Scientist: A tyrosine sits among leucines and isoleucines on a helix of our target, a DUF721 domain-containing protein from Bacteroidales. The binder is an 86-residue helical minibinder.

The target sequence is MKRKKAEPIDNILARYLRHIGLETPLNQYRLINAWALVVGENIAKKTKDIYIKNQTLCVSLQSPALRSDLQMKRQTLIARLNATVGTQVIVDIHFT

The starting binder is SNQADTNKFILNLLKLLLREGKKIVRRAKKAGKKARPKAIKEIRKLFKKAKKLARKAVKNKKSLKFILEVFDAVEHQFIQAIKSIQ

Colleague: That tyrosine is the target's Y16, and it faces binder helix 1, while binder helix 3 runs from the target's I9 and D10 toward Y29 and R30. Every structure and outcome here is a computed view of the interface, with no laboratory measurement behind it.

Scientist: Does the binder swap L16Y improve recognition of the target?

Colleague: No, predicted recognition is about the same. This helix 1 position makes no steady target contact as either leucine or tyrosine. The starting sequence remains our working design.

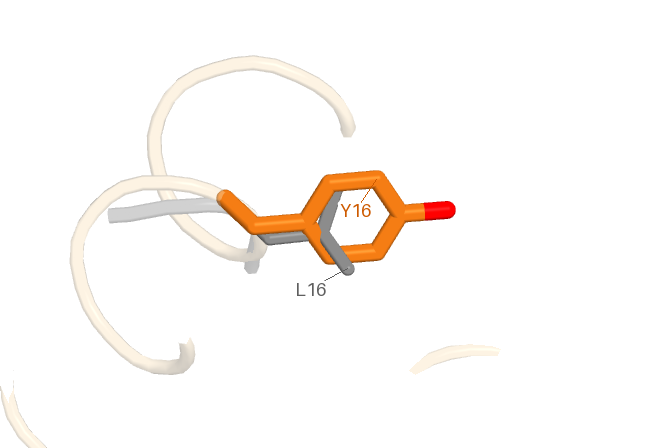
Binder swap L16Y, with the old side chain gray and the new one orange; target residues, blue in close-ups, are too distant to appear here. Dashes in these pictures mark polar contacts in a single prediction; the discussion ignores those that don't recur across predictions.

Scientist: What's your best estimate for L14F, K49R and Q77M together: stronger, weaker or preserved binding?

Colleague: Stronger, by this estimate, and this becomes the working design. On helix 1, L14 touches only the target's Y16, whereas F14 also reaches L13 and L17. On helix 3, Q77 grazes the target's P25, while M77 rests against L22 and P25. Position 49, on helix 2, stays out of contact. Elsewhere, binder L18 shifts from target Y16 to L22, and binder S63 gains a hydrogen bond to target D10. Better coverage of nonpolar surface probably helps, though this step cannot divide the credit.

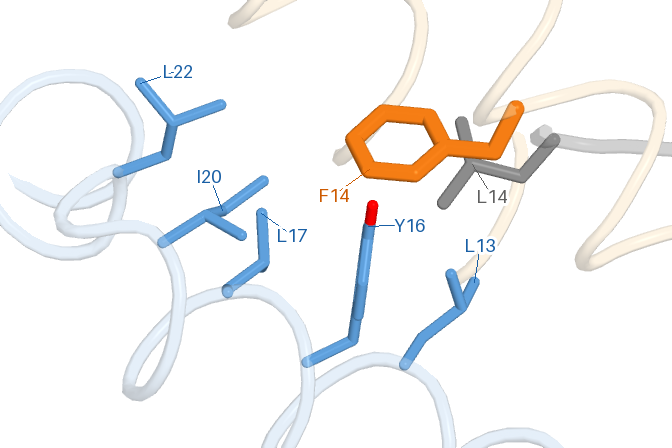
L14F with target L13, Y16, L17, I20 and L22.

Scientist: Would N7D, L11H and F66V hurt how the binder sticks?

Colleague: Yes, they're predicted to hurt badly, leaving no reliable placement on the target. In the working design, N7 hydrogen-bonds to the backbone of target E7, L11 lies against target I12 and Y16, and F66 covers target D10, L13 and A14. Aspartate lacks asparagine's hydrogen-bond donor, histidine is more polar than leucine, and valine is much smaller than phenylalanine. Any of these could contribute.

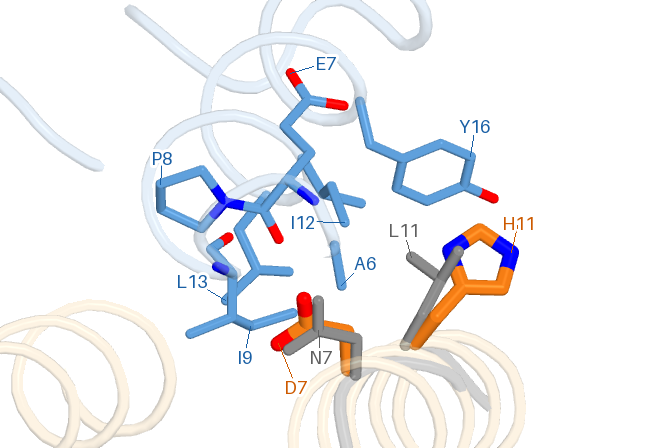
N7D and L11H laid onto the earlier design's pose, near target E7, I9, I12 and Y16.

Scientist: Were the binder to carry S63H, how would it fare?

Colleague: Likely on par with the working design, so serine stays. This helix 3 residue trades its modelled hydrogen bond to target D10 for packing against I9 and D10, which may compensate.

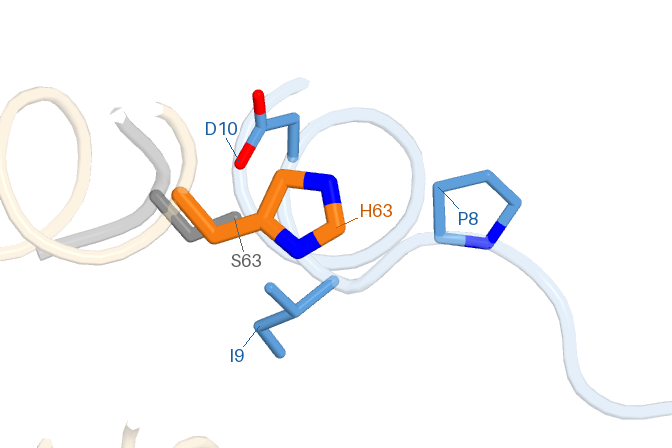
S63H beside target P8, I9 and D10.

Scientist: Tell me whether F14L, L18I and D72S leave the binder holding the target better or worse than the working design.

Colleague: Worse, in the prediction. Leucine at binder position 14 keeps target Y16 and L17 but loses L13. Isoleucine at 18 touches target I20 as well as L22, and position 72 stays against target Y29. The binder's S63 hydrogen bond also disappears. Losing the aromatic ring is a plausible cause, but the swaps aren't separated here.

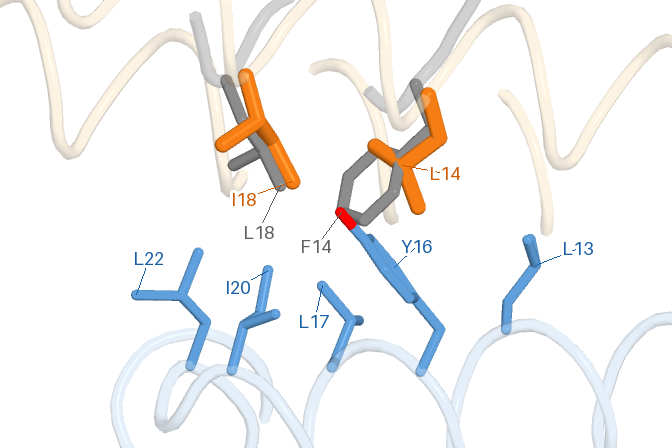
F14L and L18I with target L13, Y16, L17, I20 and L22.

Scientist: Does combining K15V, S63H and F66Y improve recognition?

Colleague: No, computed recognition is essentially unaffected, and none is kept. Valine touches target Y16 as lysine does, and histidine exchanges the bond to target D10 for contact with I9. Tyrosine at 66 retains target D10 and L13 while losing A14, so a similar ring seems tolerable in this combination.

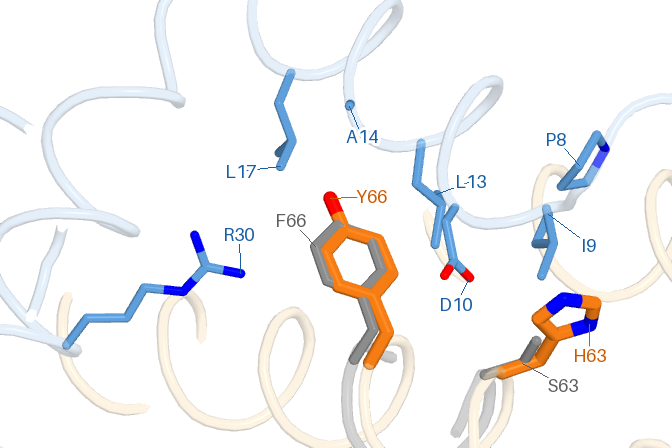
F66Y and S63H near target I9, D10, L13 and A14.

Scientist: Would you estimate that N7R, V70I and H76M strengthen, weaken or preserve binding?

Colleague: They weaken it greatly, by this estimate. Arginine still meets target I9 and I12 but loses the hydrogen bond to E7's backbone, and binder Q3 leaves target A6. Isoleucine at 70 adds target L13 while binder F66 loses it, and methionine at 76 keeps target Y29 and I32. I suspect the missing backbone bond, since arginine is probably too long to reproduce asparagine's geometry, but that is an inference.

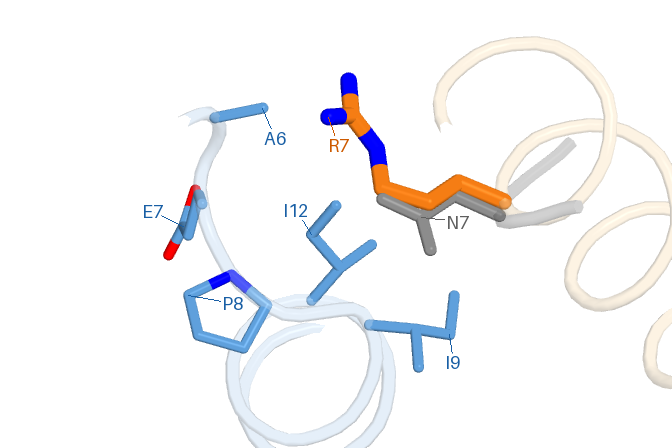
N7R with target A6, E7, P8, I9 and I12.

Scientist: Would L18A hurt the binder's hold?

Colleague: Yes, it's predicted to hurt a great deal. Leucine reaches from helix 1 to the target's L22, while alanine makes no lasting contact. With only one swap involved, the likely lesson is that this nonpolar patch needs a side chain long enough to cover it.

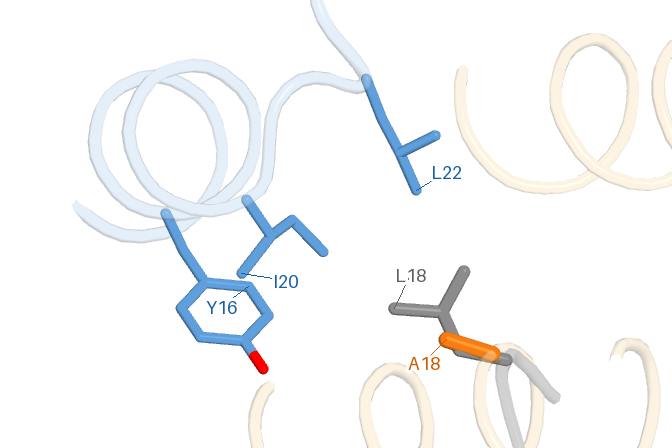
L18A near target Y16, I20 and L22.

Scientist: With N7I, F66R and E69D, how would the binder compare?

Colleague: Likely far worse than the working design, with no dependable bound arrangement predicted. Isoleucine cannot supply N7's side-chain hydrogen bond, and arginine puts a charge where F66 covers target L13 and A14. Aspartate may also be too short to keep E69's salt bridge to target R30. These possibilities rest on the old contacts alone.

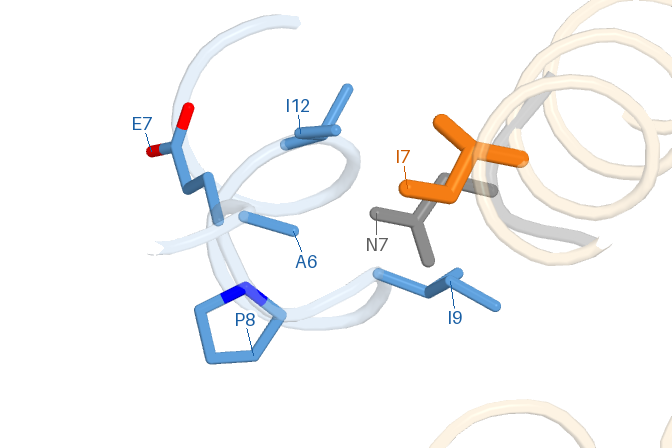
N7I with target A6, E7, P8, I9 and I12.

Scientist: Tell me whether Q3E, I67V and H76Y leave the binder with a firmer or looser grip on the target.

Colleague: Neither; modelled binding looks about equal, so the working design stands. Position 3 still touches target A6, and valine at 67 keeps target I9 and adds L13. Tyrosine at 76 retains target Y29 and I32 and hydrogen-bonds to the backbone of I52. Extra contacts don't necessarily bring a net gain.

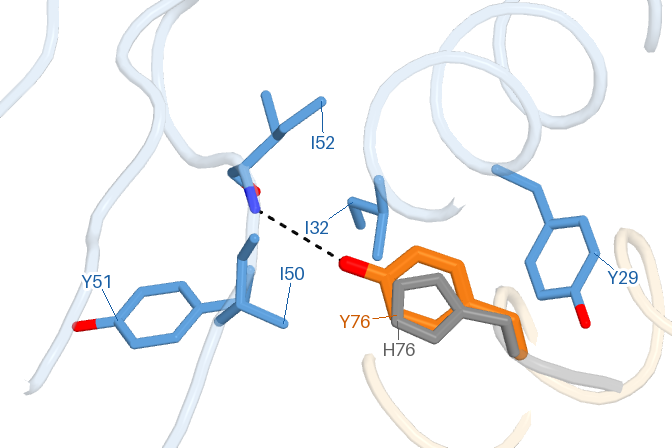
H76Y with target Y29, I32, I50, Y51 and I52.

Scientist: Does D72S alone improve recognition?

Colleague: Yes, predicted recognition improves, and S72 joins the working design. Both side chains lie against target Y29 from helix 3, and binder E69 now touches that ring too. A small neutral residue may suit the aromatic surface better than a carboxylate, which is costly to shield from water. This also suggests that the earlier loss with F14L and L18I comes from one or both of those swaps.

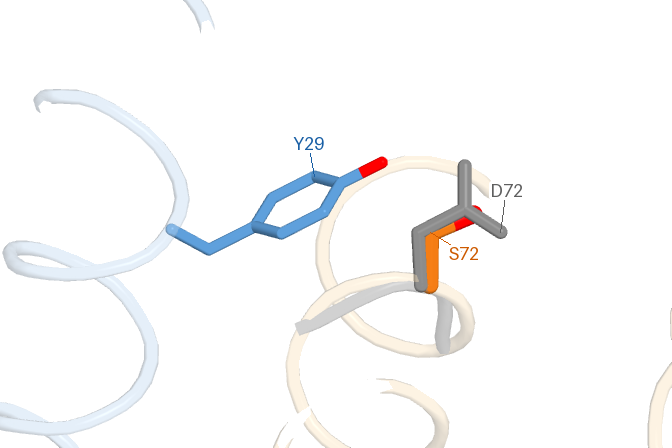
D72S beside target Y29.

Scientist: What's your estimate for L11E: does it strengthen, weaken or preserve binding?

Colleague: It weakens it sharply, by this estimate. Leucine rests against target Y16, whereas glutamate leaves that ring and touches I12. Binder S63 also loses its bond to target D10, and binder V70 loses target L26. A charge seems poorly suited to this largely nonpolar stretch.

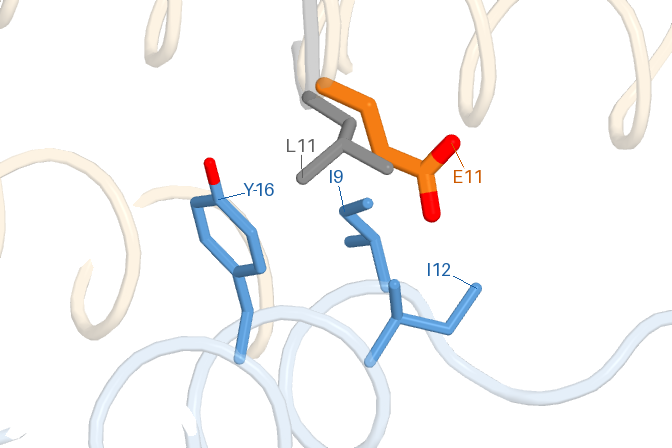
L11E with target I9, I12 and Y16.

Scientist: Would S1A, L11K and S72D hurt how it sticks?

Colleague: Yes, a large loss is predicted. Position 1, in a loop, has no steady contact either way. Lysine still touches target Y16 and aspartate still touches Y29, but binder E69 loses that second ring. Restoring aspartate undoes a favorable swap, so lysine can't take all the blame. Still, the result fits a preference for an uncharged, hydrophobic residue at binder position 11.

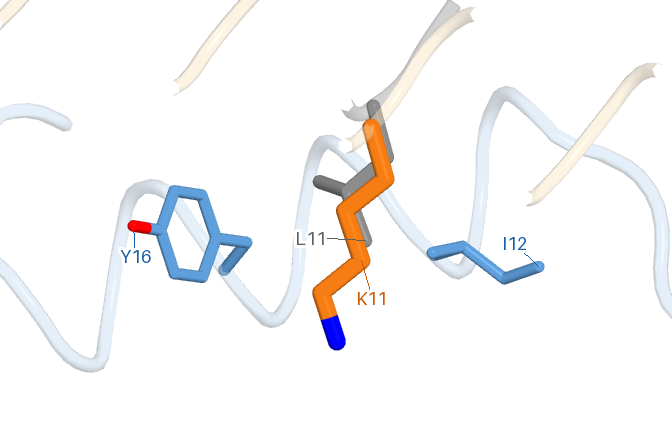
L11K beside target I12 and Y16.

Scientist: Were the binder to carry A4E, how would it fare?

Colleague: It's expected to match the working design, and alanine stays. Either residue only brushes target A6, so this edge of helix 1 probably leaves a charge free to face water.

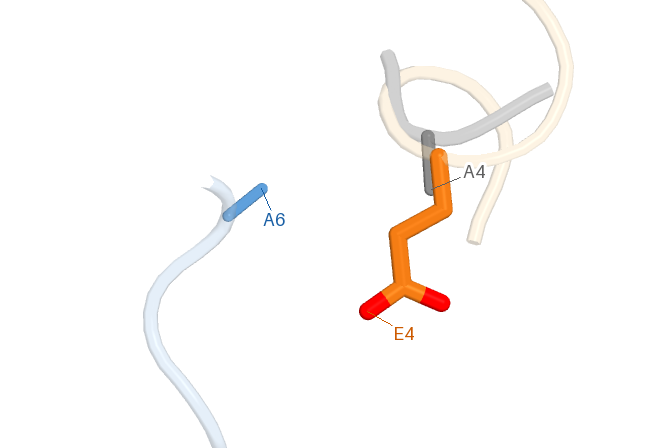
A4E near target A6.

Scientist: Tell me whether the binder holds the target better or worse with F66Y, A73W and H76I.

Colleague: Worse, as modelled. Tyrosine at 66 exchanges target A14 for R30. Tryptophan at 73 adds target L22 and P25 to alanine's L26 and Y29, while isoleucine at 76 loses target I32. Meanwhile binder L18 loses target L22, and binder E69 stops packing against target L26 and Y29. The bulky tryptophan may displace useful neighbors, although its effect isn't isolated.

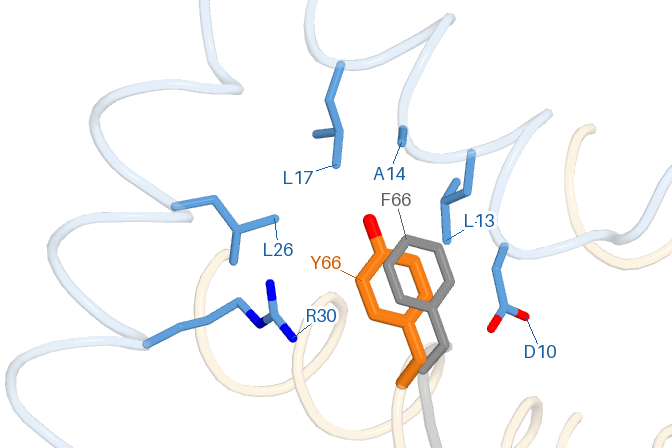
F66Y with target D10, L13, A14, L17, L26 and R30.

Scientist: Does F14L by itself improve recognition?

Colleague: No, predicted recognition worsens greatly. Phenylalanine spans target L13, Y16 and L17, while leucine holds only Y16, and binder V70 loses target L26. This step isolates the value of F14, whose broad ring probably fills space that leucine cannot.

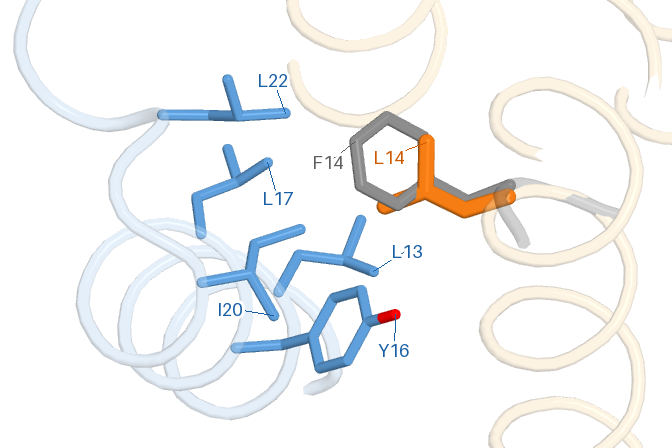
F14L with target L13, Y16, L17, I20 and L22.

Scientist: What's your best estimate of how N7I, S63Y and V70I affect binding?

Colleague: They weaken it severely, by this estimate. Isoleucine at 7 keeps target I9 and I12 without the bond to E7's backbone. Tyrosine at 63 replaces the bond to target D10 with packing against I9 and D10, and both binder positions 70 and 14 lose target L13. Every step replacing N7 fares far worse, which points to its amide, though other swaps always accompany it.

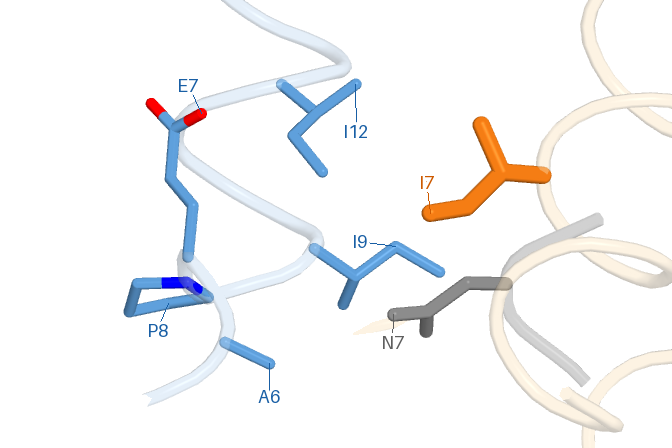
N7I beside target A6, E7, P8, I9 and I12.

Scientist: Would K30R in the binder hurt its hold?

Colleague: No, the prediction shows no real effect, so lysine stays. The swap preserves the charge at a helix 1 position where neither residue steadily touches the target.

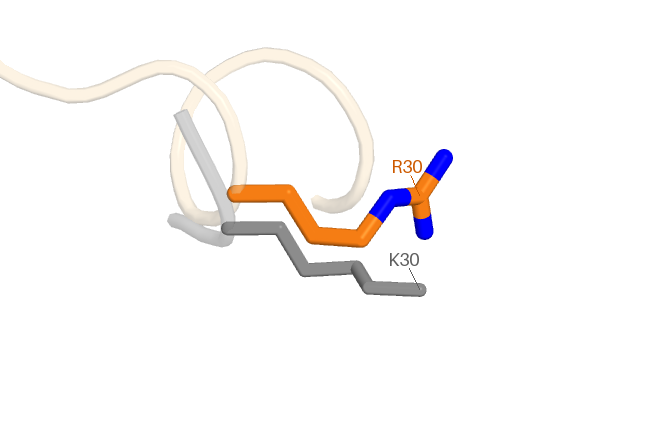
Binder swap K30R, with no target residue near enough to be drawn.

Scientist: Which design comes out best overall?

Colleague: The one carrying L14F, K49R, D72S and Q77M. It is predicted to be far better than the start, with a confidently modelled interface.

Its sequence is SNQADTNKFILNLFKLLLREGKKIVRRAKKAGKKARPKAIKEIRKLFKRAKKLARKAVKNKKSLKFILEVFSAVEHMFIQAIKSIQ

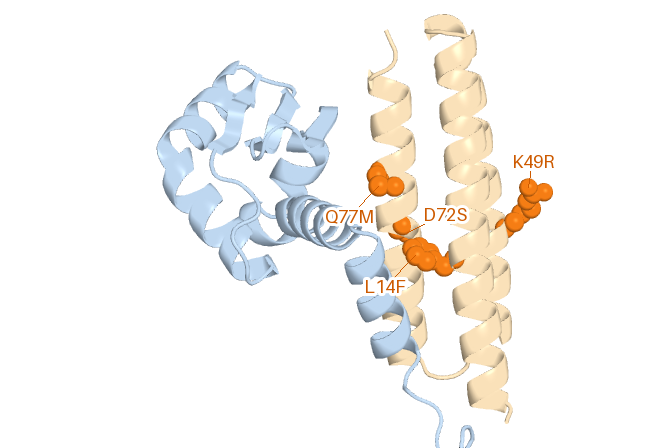
The whole final complex, with the target pale blue, the binder pale orange and side chains that differ from the start as orange spheres.

Scientist: So what does this target want from a binder?

Colleague: The predictions favor hydrophobic cover around the target's L13, Y16, L17 and L22. The clearest evidence is on binder helix 1, where single swaps support leucine at 11, phenylalanine at 14 and leucine's reach at 18. Asparagine at 7, bonding to the target's E7 backbone, also appears important, though only from combined swaps.

On binder helix 3, they favor serine over aspartate at 72, against target Y29. Less directly, they support an aromatic ring at 66, methionine at 77 beside target L22 and P25, and glutamate at 69 paired with target R30. Binder positions 4, 16, 30 and 63 tolerate the single swaps tried. The predictions argue against a charge at 11 or a smaller side chain at 14 or 18 and, more tentatively, against replacing N7 or crowding position 73.